An exposed tryptophan gives this binding site its character. It lies on a strand of GldH, a gliding motility lipoprotein from Bacteroidota, with a phenylalanine close by and an arginine within reach of the same binder side chains. A binder here must therefore satisfy a flat aromatic surface and a positive charge at once.

Target, GldH: MTNDSRKMREKSNRSRILTGILLFLIPTLWLGCTKDTIFESYQDFPQTGWHQDDPATFMVTCSDTLQSYNLLFHIRHNVDYKYRNLWVFSDINYPDGTTTRDTIEFIIGNKEGNWLGKGIGKIKENHILLSQNIRFPRRGVYQFSFSQAMREKDHLLENIQGVGLSIVKNQ

Starting binder, a 75-residue minibinder: MKEISIFLKEKEVIEILKFIKKKNIKVNVELEPIPSTPPVFDMFIKGPKKNIELLKEELKKILGFFNIHDEKEVD

Structure prediction before any mutation:
Amino acid sequence: MTNDSRKMREKSNRSRILTGILLFLIPTLWLGCTKDTIFESYQDFPQTGWHQDDPATFMVTCSDTLQSYNLLFHIRHNVDYKYRNLWVFSDINYPDGTTTRDTIEFIIGNKEGNWLGKGIGKIKENHILLSQNIRFPRRGVYQFSFSQAMREKDHLLENIQGVGLSIVKNQ
Amino acid sequence: MKEISIFLKEKEVIEILKFIKKKNIKVNVELEPIPSTPPVFDMFIKGPKKNIELLKEELKKILGFFNIHDEKEVD
Repeated sequence: MTNDSRKMREKSNRSRILTGILLFLIPTLWLGCTKDTIFESYQDFPQTGWHQDDPATFMVTCSDTLQSYNLLFHIRHNVDYKYRNLWVFSDINYPDGTTTRDTIEFIIGNKEGNWLGKGIGKIKENHILLSQNIRFPRRGVYQFSFSQAMREKDHLLENIQGVGLSIVKNQ
Repeated sequence: MKEISIFLKEKEVIEILKFIKKKNIKVNVELEPIPSTPPVFDMFIKGPKKNIELLKEELKKILGFFNIHDEKEVD
């Protein structure tokens, strides 16, 4: 009698645990289930503007040095932004402490003033290929920092709502 | 005396230098390469205020709504 009671209790507990884990994981997998996207994050700037000394910073953990990735930069801006380009310093701090800087011009409108980004309201969003077919040379934490380099007189760039980084497996 | 600076790609650098020479605009030009792929330059242009204002009007035709960086009074 004790063995049958213990067997039934153990079988019932395993089934409930597995069911509970599966039900809990289904919403988590649905919300975060983008197999090819390993990182996606955004940073919004104050309404007063994006100061040149206030970079957008993203901490990316890489564990697979053999996988190839594409990096996409995201720019959300108000239609009142006065330029059609955006100069950015892109700084990468590697796990070994090495730091690199690249200076990048993002084109978010044409010379005639027409926006290239998507949106039906006052906010346009651009997704721009930053790097293609790259590998991370080491496992560890990479810090990506993006500073506006427009060099405005007050060091403050208005009407850039925010920027983002996404990292997608290149197949 | 006035100074402006502009981040430019190689093609734009060539266009601006050709314009300055063609119009015989008296300014001093310095180029600083900046780490980038493709290559980027910081072009510093210094000269009399009248010459800089004339140049800025022509630069708008080359650059459109792209920024011309930083104006400051210099000695």

The tryptophan is W87 of the target, the phenylalanine is F89 and the arginine is R151. In the starting model, binder residue F7, on the first strand, lay against all three. V40, on the third strand, also covered W87, and its neighbor D42 formed a salt bridge with R151. K9 paired with target E105. At the other end of the interface, a binder loop running from F65 to H69 met target residues Y83, R84, N85, I107, M150 and R151. Every structure and every change in binding described here was computed by a model; none was measured in an experiment.

The first candidate carried V40S, a substitution on the third strand. The V40S variant was predicted to bind the target much worse, so the starting design remained the current lead. V40 had rested against W87 of the target. The model could not place the variant reliably, so S40's own contacts are unknown. A likely reason is that serine, small and polar, offers an aromatic surface less than valine does.

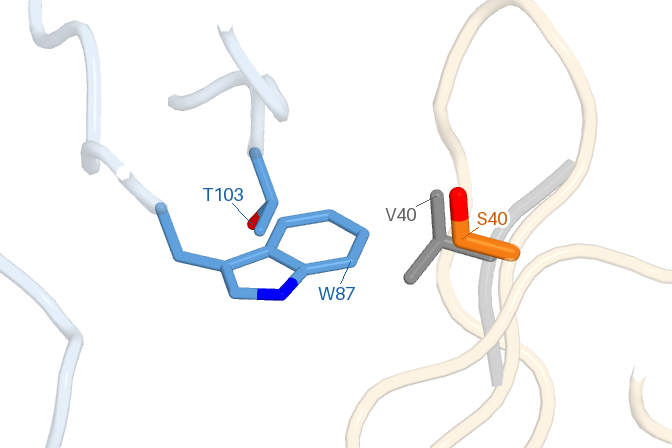
Close-up of V40S, with the old side chain in gray, the new one in orange and target residues W87 and T103 in blue; the variant is laid onto the earlier design's pose. The close-ups each come from a single predicted structure, whose polar contacts are dashed; the discussion ignores those that don't recur across predictions.

The next candidate changed D42, two residues along the same strand. Introduced into the current lead, D42E was predicted to produce a large loss in binding, and it was not kept. D42 had held a salt bridge with target R151. Glutamate carries the same charge on a longer side chain, so charge alone was probably not enough and length may have mattered. With no dependable pose for the variant, that remains a guess.

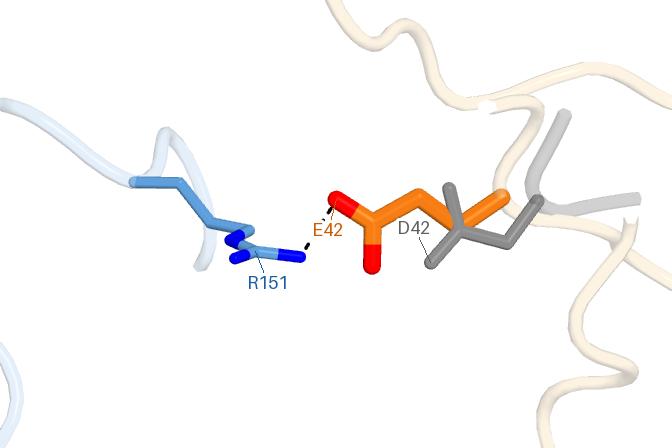
Close-up of D42E near target residue R151.

S5G came next, on the first strand. With S5G made, the binder was expected to bind the target worse, and the lead stayed unchanged. S5 had only grazed target R151, and G5 did the same, so the contacts do not account for the loss. Glycine is more flexible than serine, which may suit a strand less well.

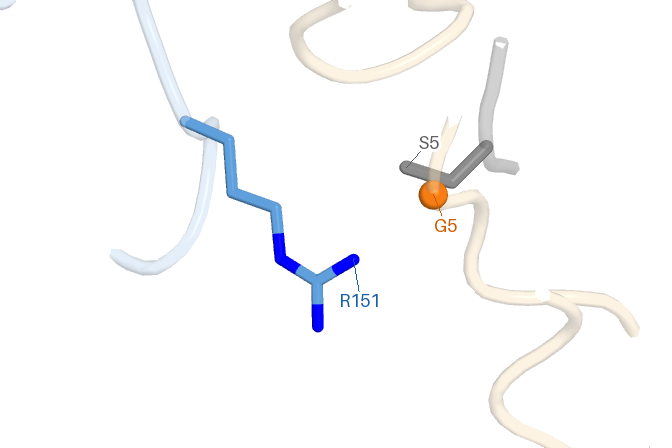
Close-up of S5G near target residue R151.

The following candidate paired F66I, in the loop after the second helix, with D70E, at the start of the fourth strand. The predicted affinity of the F66I and D70E variant for the target increased, and both substitutions were carried into the new lead. F66 had touched target residues R84, N85 and I107, whereas I66 kept only N85. D70 had lain at the edge of R151 and K153, and E70 made no lasting contact. Neighboring F65 also lost its contact with G113. The binder thus gained in the prediction while touching less, which the contacts do not explain, and the pair gives no way to divide the credit.

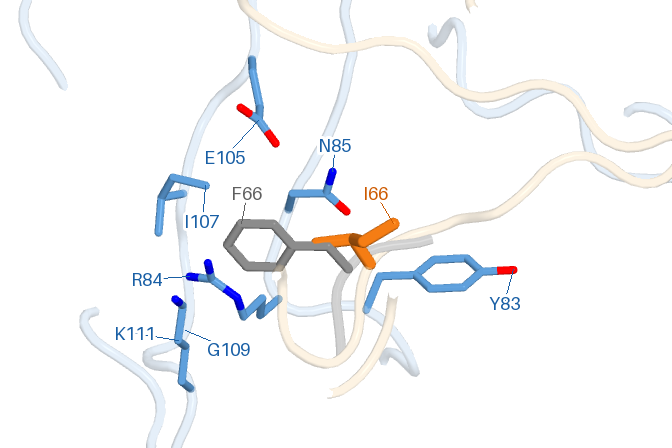
Close-up of F66I with target residues Y83, R84, N85, E105, I107, G109 and K111.

Two further substitutions were then combined: F7K, on the first strand, and I62L, on the second helix. The F7K and I62L variant was predicted to bind the target far worse, and the lead was retained. F7 had covered W87, F89 and R151, while the backbone of I62 had hydrogen-bonded to target K111. No trustworthy pose was obtained for either new residue. Lysine would bring a positive charge close to R151 and give up an aromatic ring, a plausible cause, although the share due to I62L cannot be separated.

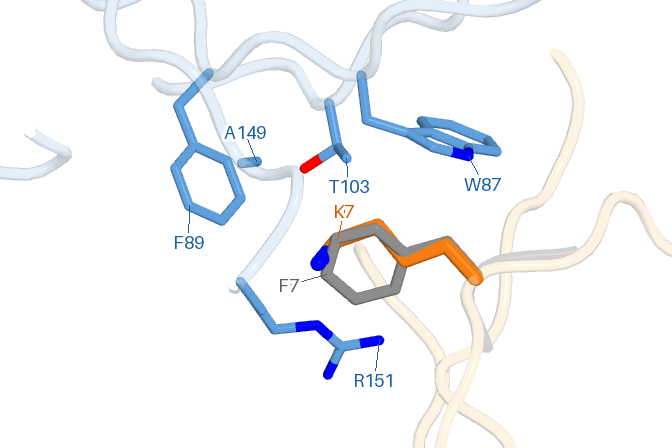
Close-up of F7K with target residues W87, F89, T103, A149 and R151; the variant is laid onto the earlier design's pose.

Another double candidate joined I6F, on the first strand, to L63N, near the end of the second helix. Introduced into the current lead, I6F and L63N were together predicted to cause a large loss in binding, and neither was adopted. I6 had come only marginally close to target R151; L63 had hydrogen-bonded to R84 through its backbone. The modelled position of the variant was too uncertain to show what replaced these contacts. Neither old contact depended much on its side chain, so the interface offers no clear reason for so large a drop.

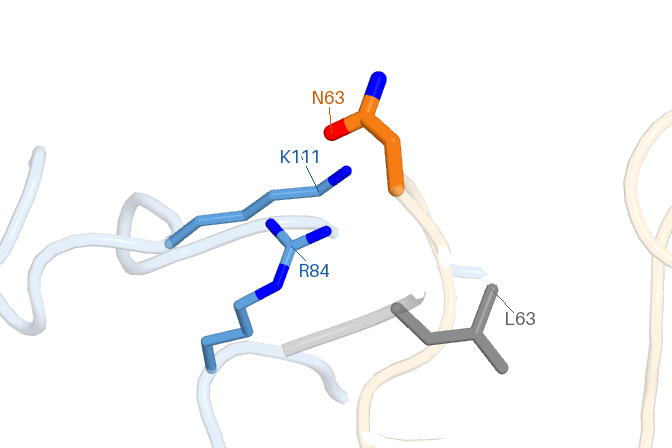
Close-up of L63N with target residues R84 and K111; the variant is laid onto the earlier design's pose.

D42H and N67K were tried together next, one on the third strand and the other in the loop after the second helix. With D42H and N67K made, the binder was expected to bind the target much worse, and the lead did not change. D42 had bridged to R151. N67 had touched Y83 and M150, hydrogen-bonded to N85, and used its side chain to hydrogen-bond to the backbone of M150. The variant's pose was again unreliable. Losing the acid opposite R151 probably hurt, but the contribution of N67K is unknown.

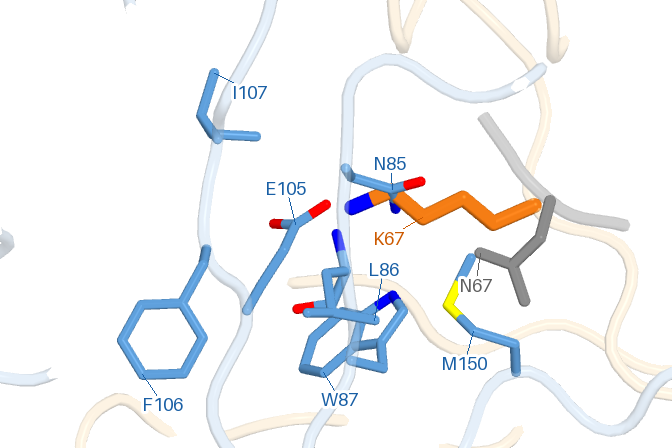
Close-up of N67K with target residues N85, L86, W87, E105, F106, I107 and M150; the variant is laid onto the earlier design's pose.

The next candidate returned to position 7 with a single substitution, F7L. The F7L variant's predicted affinity for the target decreased sharply, and F7 was kept. Leucine is greasy, as phenylalanine is, but it has no aromatic ring to set against W87 and F89. That difference may explain the loss, though the model gave no firm placement for L7.

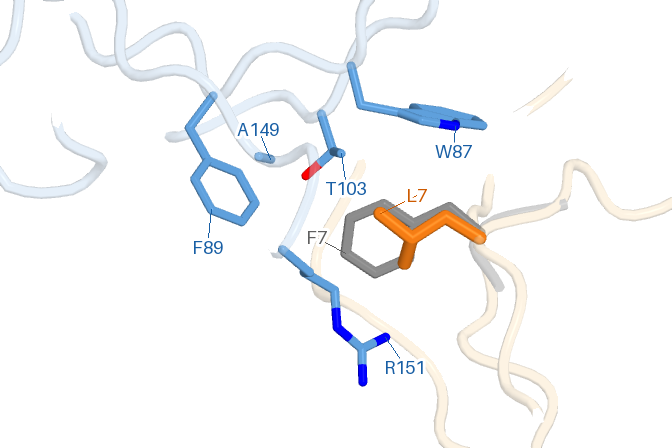
Close-up of F7L with target residues W87, F89, T103, A149 and R151.

I34L followed, in the loop leading toward the third strand. The I34L variant was predicted to bind the target better, and L34 joined the current lead. Both side chains rested on target T103. Around them, K9 gained packing against E105, P35 reached R101, and S36 hydrogen-bonded to D102. Leucine and isoleucine are equal in size and similarly greasy, so the benefit may have come from a difference in shape that let these neighbors settle closer.

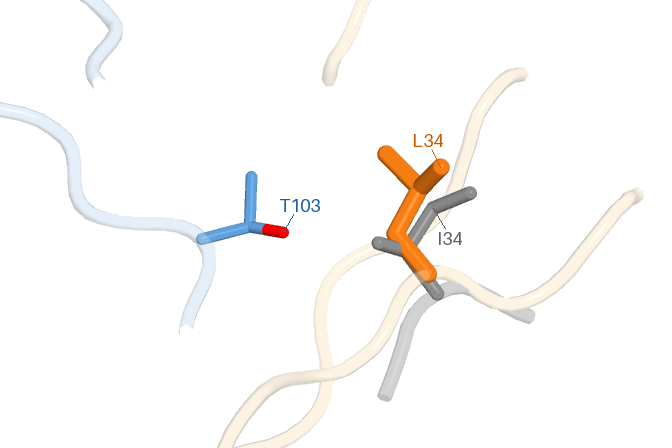
Close-up of I34L near target residue T103.

The following candidate revisited the third strand with V40L. Introduced into the current lead, V40L was predicted to produce a large loss in binding, and V40 stayed. L40 kept the contact with W87 and added T103. Elsewhere, F7 lost F89, K9 lost its packing on E105, and L34 lost T103. Two contacts were gained, a backbone hydrogen bond from L63 to R84 and packing of N67 on M150. The larger side chain probably crowded its neighbors, so its own extra contact did not repay the cost.

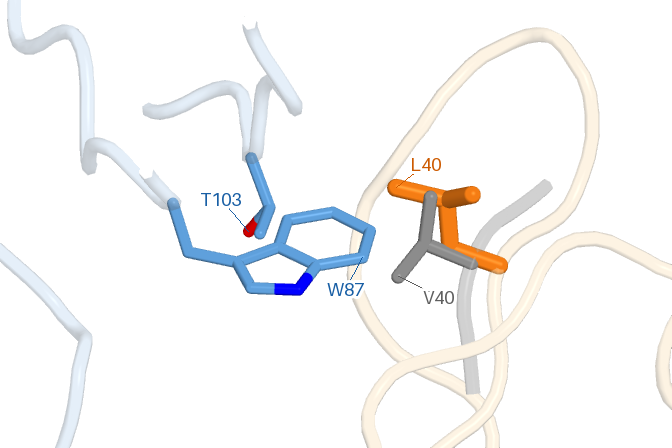
Close-up of V40L with target residues W87 and T103.

I66W then placed a large aromatic side chain in the loop after the second helix. With I66W made, the binder was expected to bind the target about equally well, and the lead kept I66. I66 had rested on N85; W66 lay only lightly against Y83, N85, E105 and K111. Meanwhile F65 lost its packing on Y83 and its backbone pairing with R84. The wider but looser reach of tryptophan may have roughly balanced those losses.

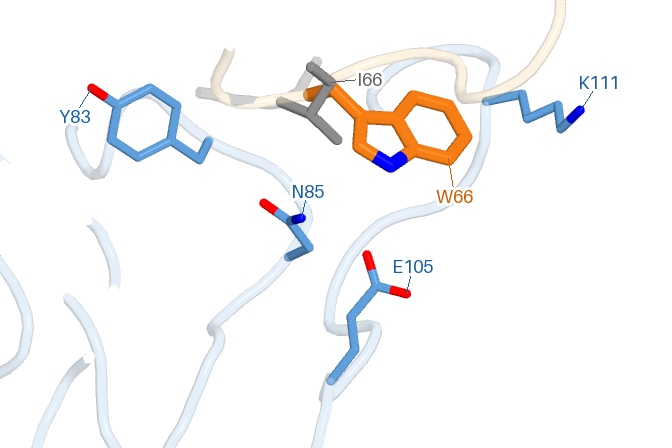
Close-up of I66W with target residues Y83, N85, E105 and K111.

F7I and F65D were tested together, on the first strand and in the loop. The predicted affinity of the F7I and F65D variant for the target decreased, and neither substitution was kept. I7 still met W87 and R151 but lost F89. F65 had packed on Y83, R84, K111 and G113, whereas D65 kept only the backbone pairing with R84. L63 gained a backbone hydrogen bond to R84. Losing two aromatic rings probably outweighed that gain, but the test cannot say which loss mattered more.

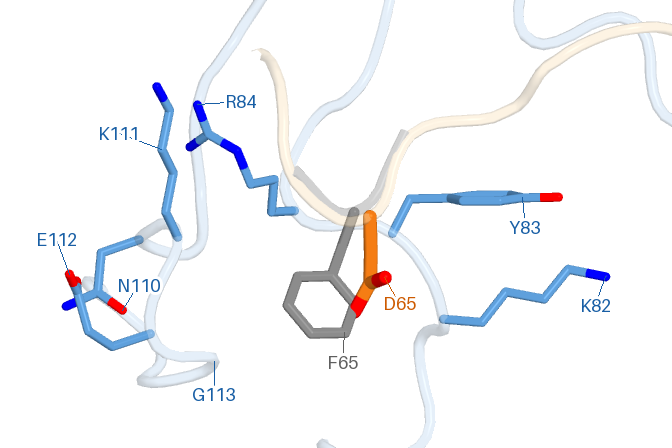
Close-up of F65D with target residues K82, Y83, R84, N110, K111, E112 and G113.

F7L was then tried again, this time in the lead carrying L34. The F7L variant was predicted to bind the target much worse, and F7 remained. This time the pose could be read: L7 kept W87 and R151 but lost F89. In the loop, F65 lost Y83 and G113, and N67 lost a hydrogen bond to Y83. S36 gained packing on T103, and L63 a backbone hydrogen bond to R84. The missing aromatic ring is again the likeliest cause.

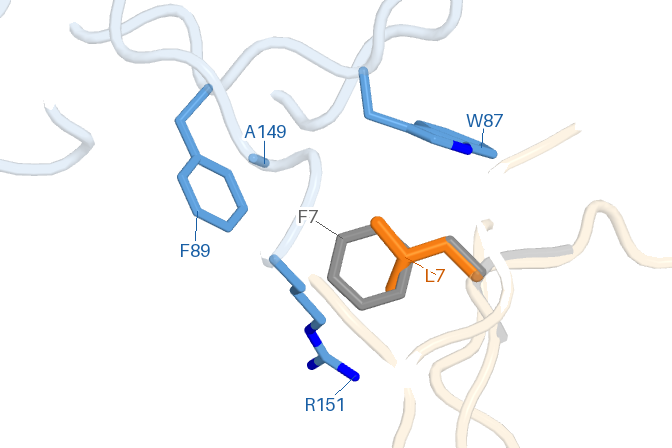
Close-up of F7L, in the lead carrying L34, with target residues W87, F89, A149 and R151.

I68G came next, in the same loop as F65 and I66. Introduced into the current lead, I68G was predicted to produce a large gain in binding, and G68 was carried forward. I68 had made no lasting contact with the target, and G68 only skimmed Y83 and M150. The gains appeared nearby: F65 packed on N85 and I107, and I66 on Y83. In exchange, S36 lost hydrogen bonds to D102 and to the backbone of T103, and I62 lost its backbone bond to K111. Glycine's flexibility may have let the loop fit more closely.

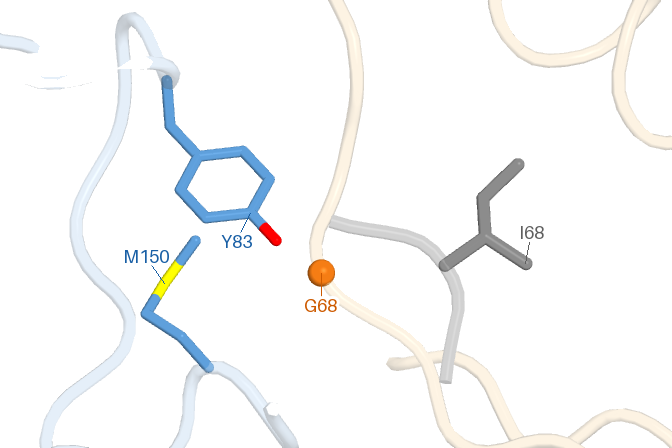
Close-up of I68G with target residues Y83 and M150; the old binder is laid onto the new pose.

The last candidate was G64K, where the second helix gives way to the loop. With G64K made, the binder was expected to bind the target much worse, so G64 was kept. G64 had barely met target K111, and K64 packed directly against it, while F65 lost I107. Bringing two positive charges together is a probable reason for the loss.

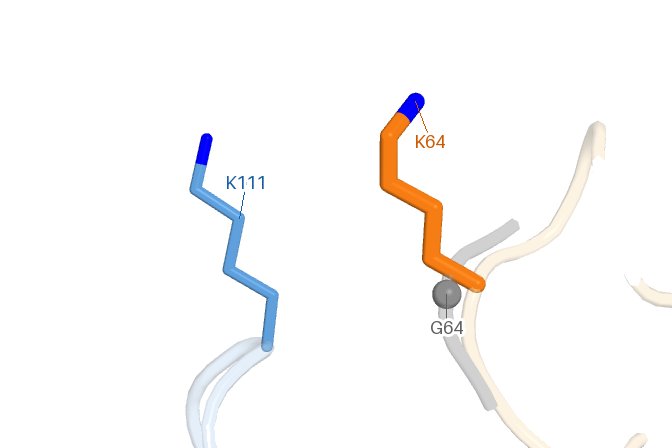
Close-up of G64K near target residue K111.

The best design overall was therefore the lead carrying F66I, D70E, I34L and I68G, predicted to bind far better than the starting binder.

Final binder: MKEISIFLKEKEVIEILKFIKKKNIKVNVELEPLPSTPPVFDMFIKGPKKNIELLKEELKKILGFINGHEEKEVD

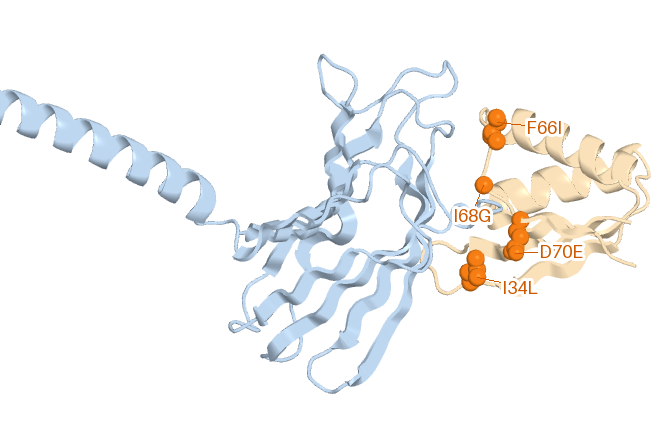
The whole final complex, with the target in pale blue, the binder in pale orange and the side chains that differ from the start shown as orange spheres.

For this target, the predictions favor a binder built around W87. Position 7 calls for phenylalanine, which spans W87, F89 and R151: leucine lost heavily in both tests, and lysine and isoleucine also fell short, though each of those came with a second change. Position 40 favors valine, since serine and the bulkier leucine were both much worse. Position 42 favors aspartate opposite R151; glutamate failed alone, and histidine failed alongside N67K. Serine is preferred at position 5, though its contacts do not show why.

Around T103, leucine at position 34 is favored. K9, never varied, pairs with E105 in the final model, while the binder's own E12 sits close to that same acid, a like-charge contact worth avoiding. In the loop, F65 appears useful against R84, N85 and I107, but its replacement was tested only together with F7I. Position 66 seems tolerant, with isoleucine and tryptophan predicted about equal. Glycine is favored at position 68, where flexibility may help, and at position 64, where a lysine would face K111. Above all, the predictions advise against trading the aromatic ring at position 7 for a merely greasy side chain, and against adding positive charge beside K111.